Student: The target is a transporter from Gammaproteobacteria, possibly just one domain of it, with this sequence: MNVSTRNQFKGRATVLHIGQINADVSVDIGGDDQITALITSKSLENLGIQDGVDVYALVKASSVIVMAPDVPLRLSARNQLHGTVVKCQKGAVNSEVVIQLAGGERVTALITNESIDGLGLKEGSEAIAVFKSTSVILGVAV

The starting minibinder is: SEEEEKKVKEIKDLGGEIAEELYELIKKELNEGASVLEKIDFIMERTEKELKESVPEKYETLKELYEEIGFDEEDVINLMKNDVVSIYLSQ

This is the structural model for those sequences.
């Protein structure tokens, strides 16, 4: 397992909507930030998720897009977490960018070297971590 | 409508069938000494692989059904990953 490529957030779940096939779940991760996950009704049932249940939200770093706050785009991705870049480290092909949120949680993104250069990201930059609700894997503590 | 209810049932039945089948295949290769997080990571990676290699026709059908309601292939893969992980965690 590549530990540096996975984000793990612990939080309290709120079920926002239960559809026929899928369910929307919000995870309160502190600092007025929430992560929205879209999972199947089967997953919701198997995990026993209901309002107030403690969950883990897992997001691969490669699933996280980094945006500058001044980009004039609206995205369909439900997760857009604002923060400050605290690490930018170029690797051979990809760069690791770590964004610190107001509540103290950190989001790690693995983006291309071209993307980090094009965005002009450096430590201290404001940035938005963007990822789809289906990119969030929910688990429960045993 | 009856048509929508039928499609919903197809997605749920096929998705559940695939998830159970994949879990049965993957659990045979789980490292009992690995941490829960290591097992989850293995399940997530192997689920994507097995969707394409072990149940390609069922997977293609599921993708077509989900596409009709606005989900792309990445979405379907991720939904199935969570399904198989949820089966593991519910044991």
């Amino acid at each position: 397992m590549n530990v540096s490529t996975r984000n793990q957030f612990k939080g309290r779940a709120t079920v926002l909507h239960i559809g026929q096939i899928n369910a929307d779940v919000s995870v309160d991760i502190g600092g007025d930030d929430q992560i929205t996950a879209l999972i199947t009704s089967k997953s919701l049932e198997n995990l026993g998720i209901q309002d107030g249940v403690d969950v883990y939200a897992l997001v691969k770093a490669s699933s996280v897009i980094v945006m500058a706050p001044d980009v004039p785009l609206r995205l369909s991705a439900r997760n857009q977490l604002h923060g400050t870049v605290v690490k930018c480290q170029k690797g051979a092909v990809n760069s690791e960018v770590v964004i610190q949120l107001a509540g103290g949680e950190r989001v790690t993104a693995l983006i291309t070297n071209e993307s980090i250069d094009g965005l002009g990201l450096k430590e201290g930059s404001e940035a938005i971590a963007v990822f789809k609700s289906t990119s969030v894997i929910l688990g429960v503590a045993v | 409508s009856e048509e929508e209810e039928k499609k919903v049932k197809e997605i749920k039945d096929l998705g559940g069938e695939i998830a159970e089948e994949l879990y049965e295949l993957i659990k045979k290769e789980l490292n009992e000494g690995a941490s829960v997080l290591e097992k989850i990571d293995f399940i997530m990676e192997r689920t994507e692989k097995e969707l394409k290699e072990s149940v390609p026709e069922k997977y293609e059908t599921l993708k077509e059904l989900y596409e009709e309601i606005g989900f792309d292939e990445e979405d379907v893969i991720n939904l199935m990953k969570n399904d198989v992980v949820s089966i593991y965690l519910s044991q």

Tutor: Every structure and effect on binding here is a computed prediction, presumably a reasonable guess, but not a measurement.

Student: If the first trial changes the binder's glutamate 74 to aspartate, what outcome would you anticipate?

Tutor: Essentially no change in predicted binding. Glu74, in the fourth helix, only grazes the target's Lys132 and Ser135. The shorter aspartate loses that touch, apparently at little cost. The starting design remains the parent, the best so far, on which each substitution is made.

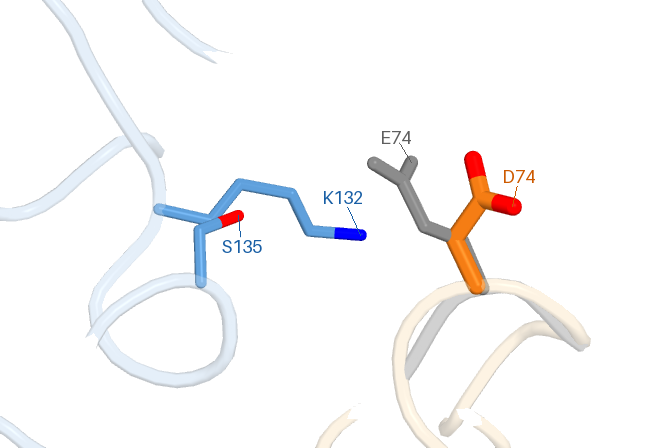
Glutamate 74 to aspartate beside the target's Lys132 and Ser135, with the old side chain gray, the new one orange and target residues blue. Throughout, dashed lines are the polar contacts of just the one model drawn; some don't hold up in repeat predictions, and the text doesn't count them.

Student: Would valine 55 to asparagine be a gain or a loss?

Tutor: Neither, by prediction. Both side chains sit in a binder loop without lasting contact with the target. The binder's Glu48 gains a salt bridge to the target's Lys60, but the parent stays.

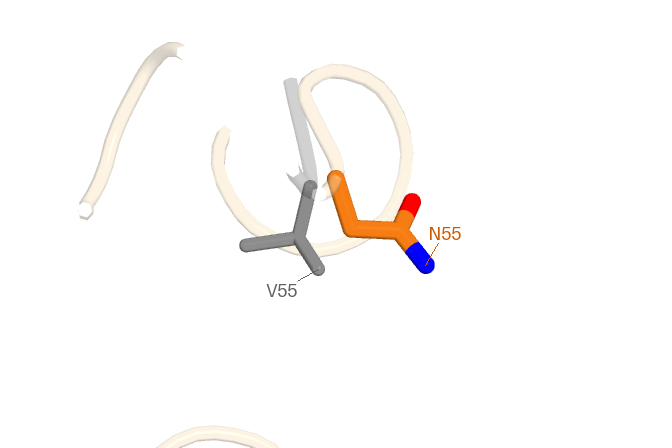
Valine 55 to asparagine, with no target residue close enough to show.

Student: Would aspartate 41 to glutamate make the binder worse or better?

Tutor: Neither is expected, so the parent stands. Asp41, in the second helix, touches the target's Met1 and forms a salt bridge with its Arg6. Glutamate still rests against Arg6 but loses the bridge and the Met1 contact, suggesting that neither is decisive.

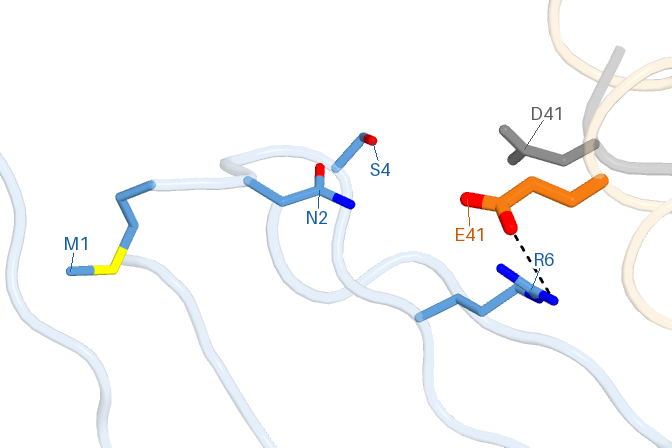
Aspartate 41 to glutamate, with the target's Met1, Asn2, Ser4 and Arg6.

Student: Will methionine 44 to aspartate let the binder engage more strongly?

Tutor: No, about as strongly in the prediction. This second-helix position trades hydrophobic contact with the target's Ile137 for salt bridges to its Arg6 and Lys60. Other contacts shift too, and the binder's Asn78 and Asn82 lose hydrogen bonds to the target's backbone. Gains and losses may cancel, and methionine stays.

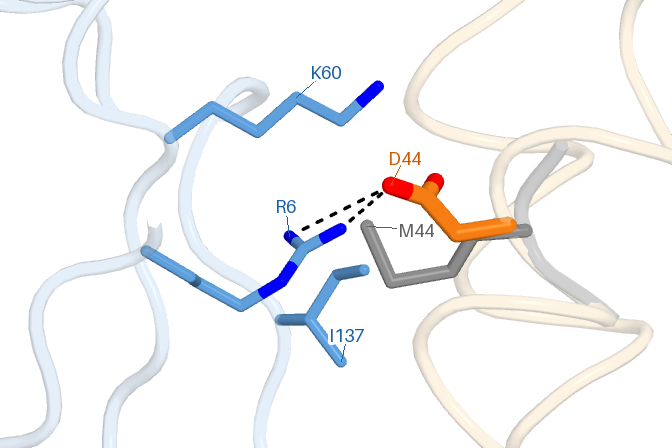
Methionine 44 to aspartate, with the target's Arg6, Lys60 and Ile137.

Student: What would you anticipate from leucine 37 to isoleucine?

Tutor: Much the same predicted binding. Leu37, also in the second helix, skims the target's Gln8, whereas isoleucine leans on its Arg6. Moving the branch changes the neighbor without evident benefit, so the parent is unchanged.

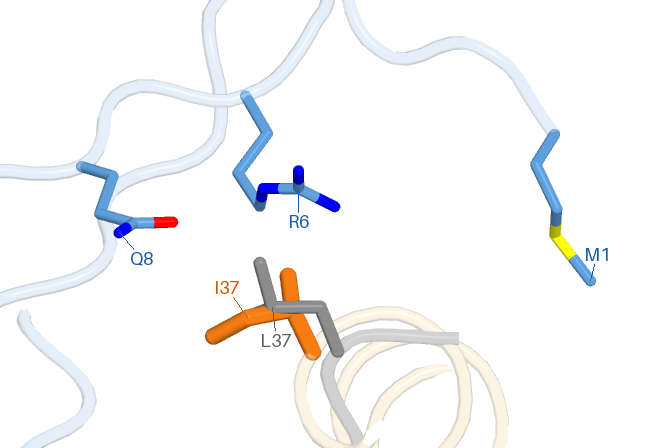
Leucine 37 to isoleucine, with the target's Met1, Arg6 and Gln8.

Student: Is leucine 37 to methionine a gain or a loss?

Tutor: A predicted gain. Methionine settles against Gln8, on a target strand that leucine hardly reaches. Its longer, flexible side chain plausibly spans the gap better. Met37 becomes part of the parent.

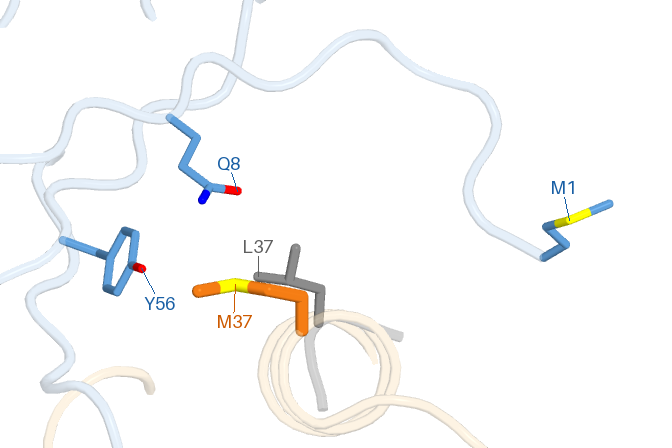
Leucine 37 to methionine, with the target's Met1, Gln8 and Tyr56.

Student: Would glycine 16 to lysine make binding worse or better?

Tutor: Worse, according to the prediction. Gly16, in the first helix, lies just within reach of the target's Lys42. The new lysine finds no stable partner, and repulsion between the positive charges is a likely cause. Glycine stays.

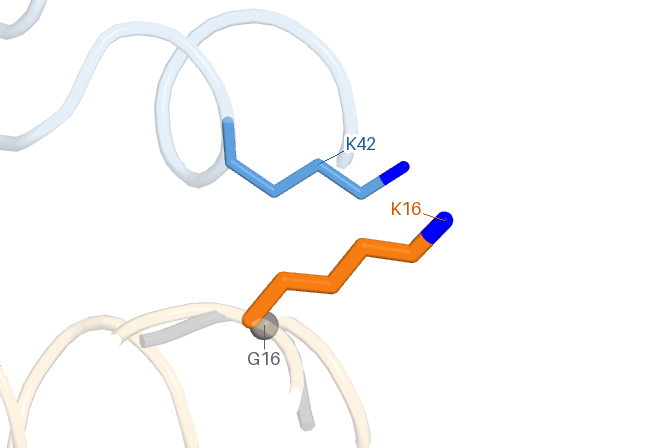
Glycine 16 to lysine, with the target's Lys42.

Student: Will methionine 37 to glutamate strengthen engagement?

Tutor: No, the computed strength is about equal. Glutamate replaces methionine's packing against the target's Gln8 with a hydrogen bond to it. Reach may therefore matter more here than hydrophobicity. The parent keeps methionine.

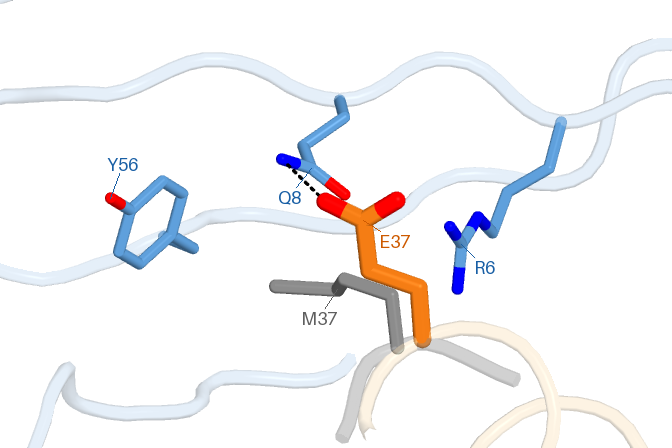
Methionine 37 to glutamate, with the target's Arg6, Gln8 and Tyr56.

Student: If a trial changes lysine 81 to isoleucine, what would you expect?

Tutor: A predicted improvement. Lys81, in the fourth helix, puts a positive charge near the target's Lys60. Isoleucine removes that charge and nestles against the target's Ile137. The binder's Val85 also meets Ile137, and its Met44 gains contact with the target's Leu58 and Lys60. Less repulsion and better hydrophobic packing probably both help, though this trial cannot separate them. Ile81 is carried forward.

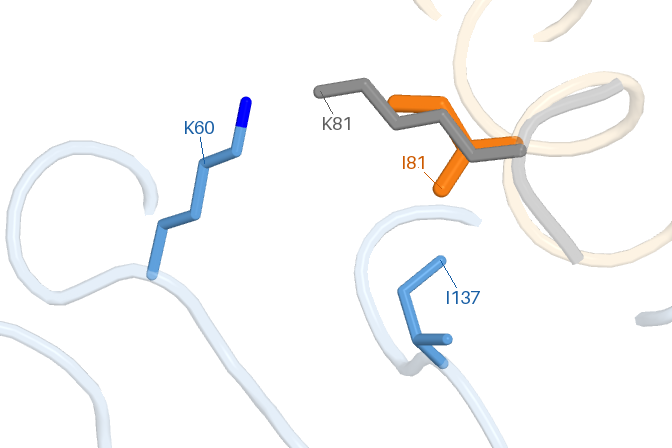
Lysine 81 to isoleucine, with the target's Lys60 and Ile137.

Student: On this new parent, would methionine 37 to glutamate be a gain or a loss?

Tutor: Neither, the prediction says. Methionine now only brushes the target's Gln8, and glutamate holds no persistent contact. The Gln8 contact thus looks like an incomplete explanation for methionine's earlier advantage over leucine. Met37 remains.

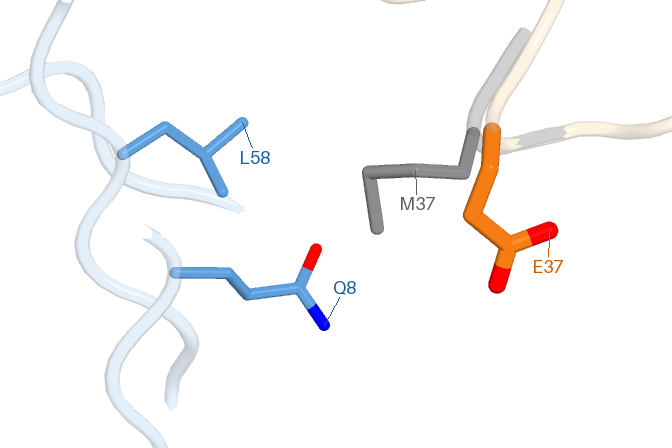
Methionine 37 to glutamate, with the target's Gln8 and Leu58.

Student: Would glutamate 74 to leucine be worse or better?

Tutor: Neither, as modelled. In this parent Glu74 forms a salt bridge with the target's Lys132, while leucine engages nothing consistently. The bridge may be dispensable because the binder's Asp72 and Asp75 can also pair with that lysine. Glutamate is retained.

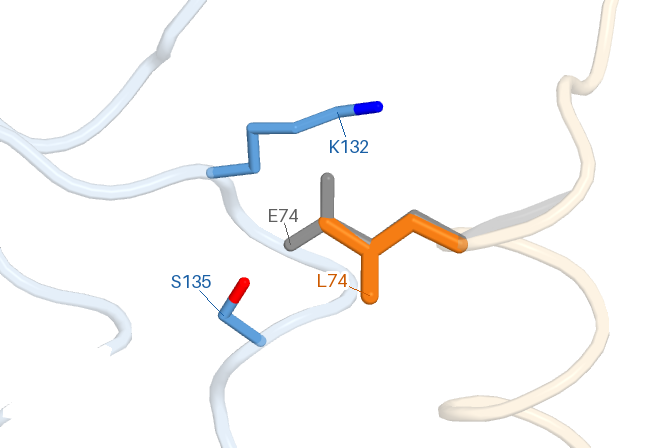
Glutamate 74 to leucine, with the target's Lys132 and Ser135.

Student: Will leucine 89 to tyrosine let the binder engage more strongly?

Tutor: Yes, more strongly by prediction. Leu89, near the end of the fourth helix, contacts the target's Leu47, Gly139 and Val142. Tyrosine keeps Leu47 and Gly139, exchanges Val142 for Val140, and hydrogen-bonds to the Val140 backbone. A ring that covers nonpolar surface while carrying a hydroxyl seems well suited here. Although the binder's Glu74 bridge and Val85 packing lapse, Tyr89 joins the parent.

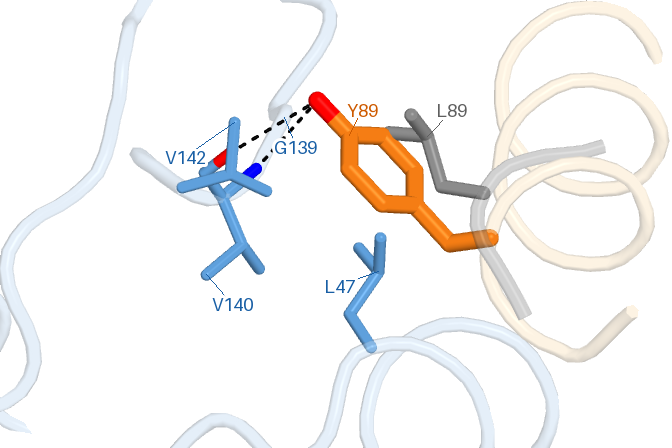
Leucine 89 to tyrosine, with the target's Leu47, Gly139, Val140 and Val142.

Student: What outcome would you anticipate for phenylalanine 71 to leucine?

Tutor: A decline in predicted binding. Phe71, in the loop before the fourth helix, lies against the target's Leu38. Leucine loses that contact and merely grazes the target's Asn22, presumably because it cannot fill the ring's space. The Glu74 bridge returns without making up the loss, so phenylalanine stays.

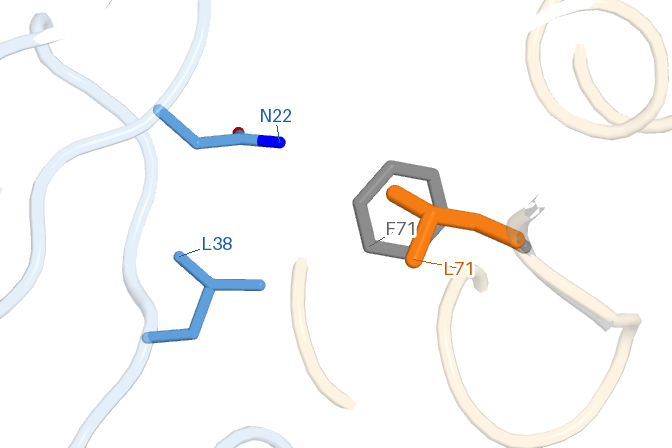
Phenylalanine 71 to leucine, with the target's Asn22 and Leu38.

Student: Would glycine 16 to aspartate be a gain or a loss?

Tutor: A computed gain. Glycine has no lasting contact in this parent, whereas aspartate rests against the target's Lys42. No salt bridge is predicted, but since lysine fared worse here, complementary charge is a reasonable inference. Asp16 enters the parent.

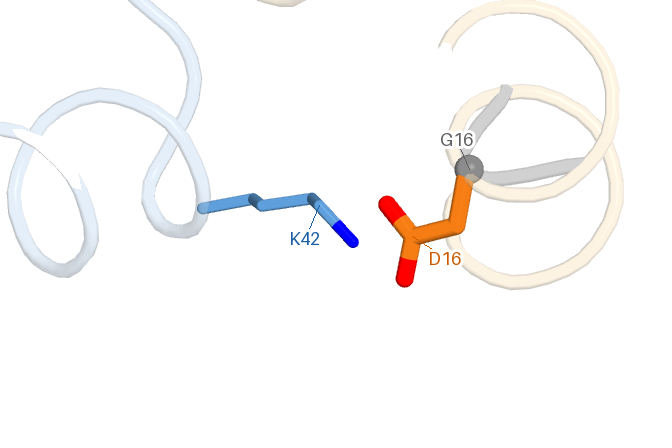
Glycine 16 to aspartate, with the target's Lys42.

Student: Hypothetically, does asparagine 82 to glutamine make binding worse or better?

Tutor: Neither, in the prediction. Asn82, in the fourth helix, fits against the target's Ile39 and Ile137 and hydrogen-bonds to its Leu138 backbone. Glutamine preserves these and adds packing with Leu138, while hydrogen bonds to the target's Ser43 rearrange. Either amide seems to serve, and asparagine remains.

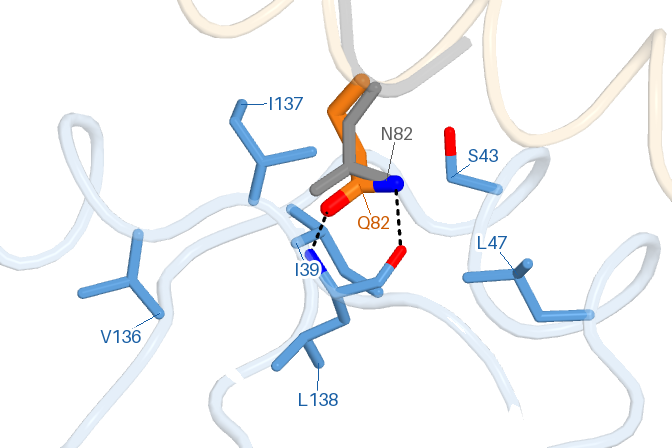
Asparagine 82 to glutamine, with the target's Ile39, Ser43, Leu47, Val136, Ile137 and Leu138.

Student: Will leucine 79 to isoleucine give stronger engagement?

Tutor: No, predicted binding is about as strong. Leu79, on the same helix, sits against the target's Ile39 and Thr40, while isoleucine only skims its Thr40 and Thr134. New hydrogen bonds from the binder's Asn82 and Ser86 may offset this and other lost contacts. The parent keeps leucine.

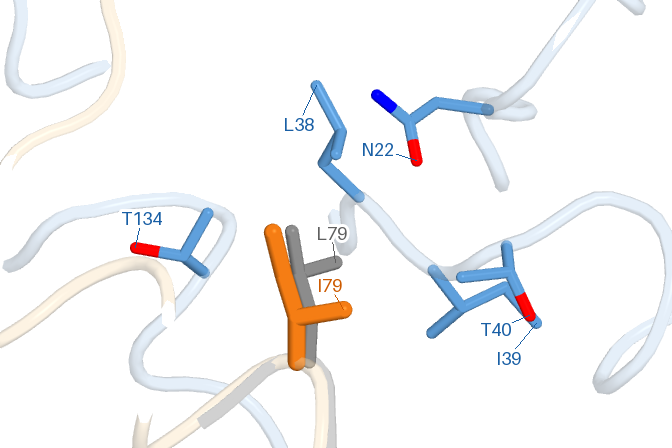
Leucine 79 to isoleucine, with the target's Asn22, Leu38, Ile39, Thr40 and Thr134.

Student: What would you expect from lysine 12 to arginine?

Tutor: Essentially no predicted change. Lys12, in the first helix, hydrogen-bonds to the backbone of Gln20 in a target loop. Arginine instead lies along the neighboring Ile21, apparently an even exchange, so lysine stays.

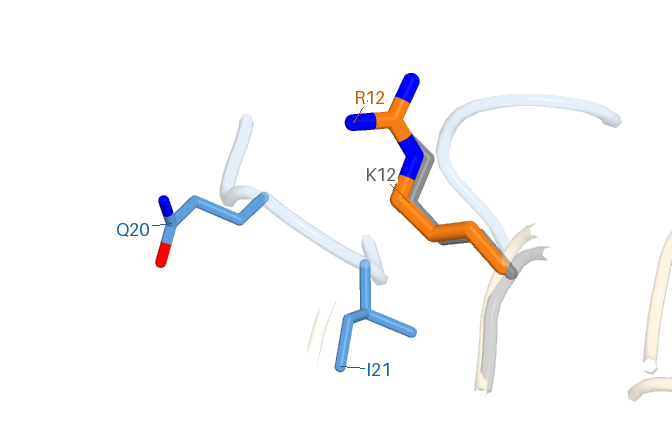
Lysine 12 to arginine, with the target's Gln20 and Ile21.

Student: Would valine 85 to asparagine be a gain or a loss?

Tutor: A predicted loss, so valine is kept. Val85, in the fourth helix, lightly touches the target's Ile137 and Leu138. Asparagine gains a hydrogen bond to the Leu138 backbone, and contacts are added elsewhere, so the contacts alone don't explain the result. Perhaps shedding water from an amide beside nonpolar residues costs more than the bond returns, or asparagine supports the helix poorly.

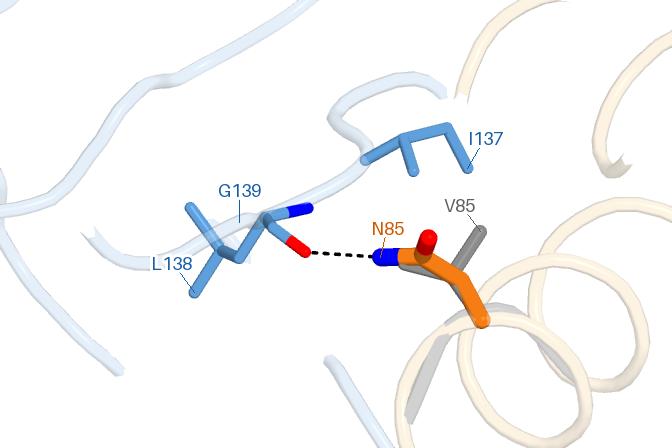
Valine 85 to asparagine, with the target's Ile137, Leu138 and Gly139.

Student: Which design comes out best overall?

Tutor: The one carrying Asp16, Met37, Ile81 and Tyr89. Its predicted binding is far better than the starting design's, and its interface is confidently modelled, with Met37 now against the target's Tyr56. Its sequence is: SEEEEKKVKEIKDLGDEIAEELYELIKKELNEGASVMEKIDFIMERTEKELKESVPEKYETLKELYEEIGFDEEDVINLMINDVVSIYYSQ

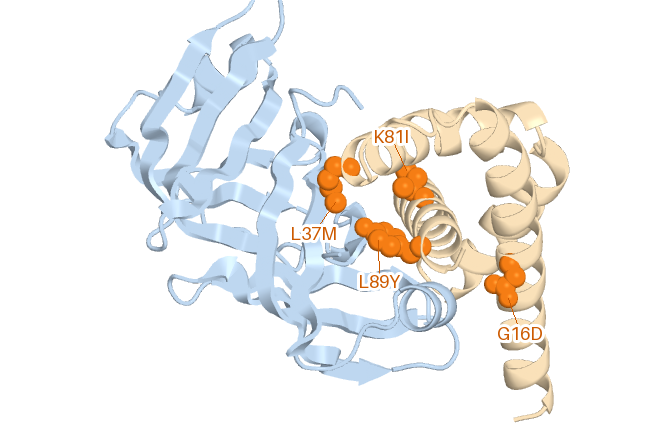
The final complex, with the target pale blue, the binder pale orange and side chains that differ from the start as orange spheres.

Student: So what does this target want from a binder?

Tutor: The predictions favor an interface centered on the binder's fourth helix: hydrophobic isoleucine at 81 against the target's Ile137, tyrosine at 89 between its Leu47 and Val140, an amide at 82 bonding to its backbone, and an aliphatic residue at 79. Around that helix they favor phenylalanine at 71 on the target's Leu38, aspartate at 16 beside its Lys42, and a long side chain, methionine or glutamate, at 37.

Other modelled contacts are untested by substitution. The binder's Val8, Ile11 and Tyr66 surround the target's Ile21, Asp72 and Asp75 pair with its Lys132, and Asn78, Asp83 and Ser86 supply hydrogen bonds. Positions 12, 41, 44, 55 and 74 tolerate the alternatives tried.

The predictions argue against lysine at 16 or 81, near the target's own lysines, against shrinking Phe71 to leucine, and against asparagine at 85. An added hydrogen bond or salt bridge does not by itself promise better predicted binding.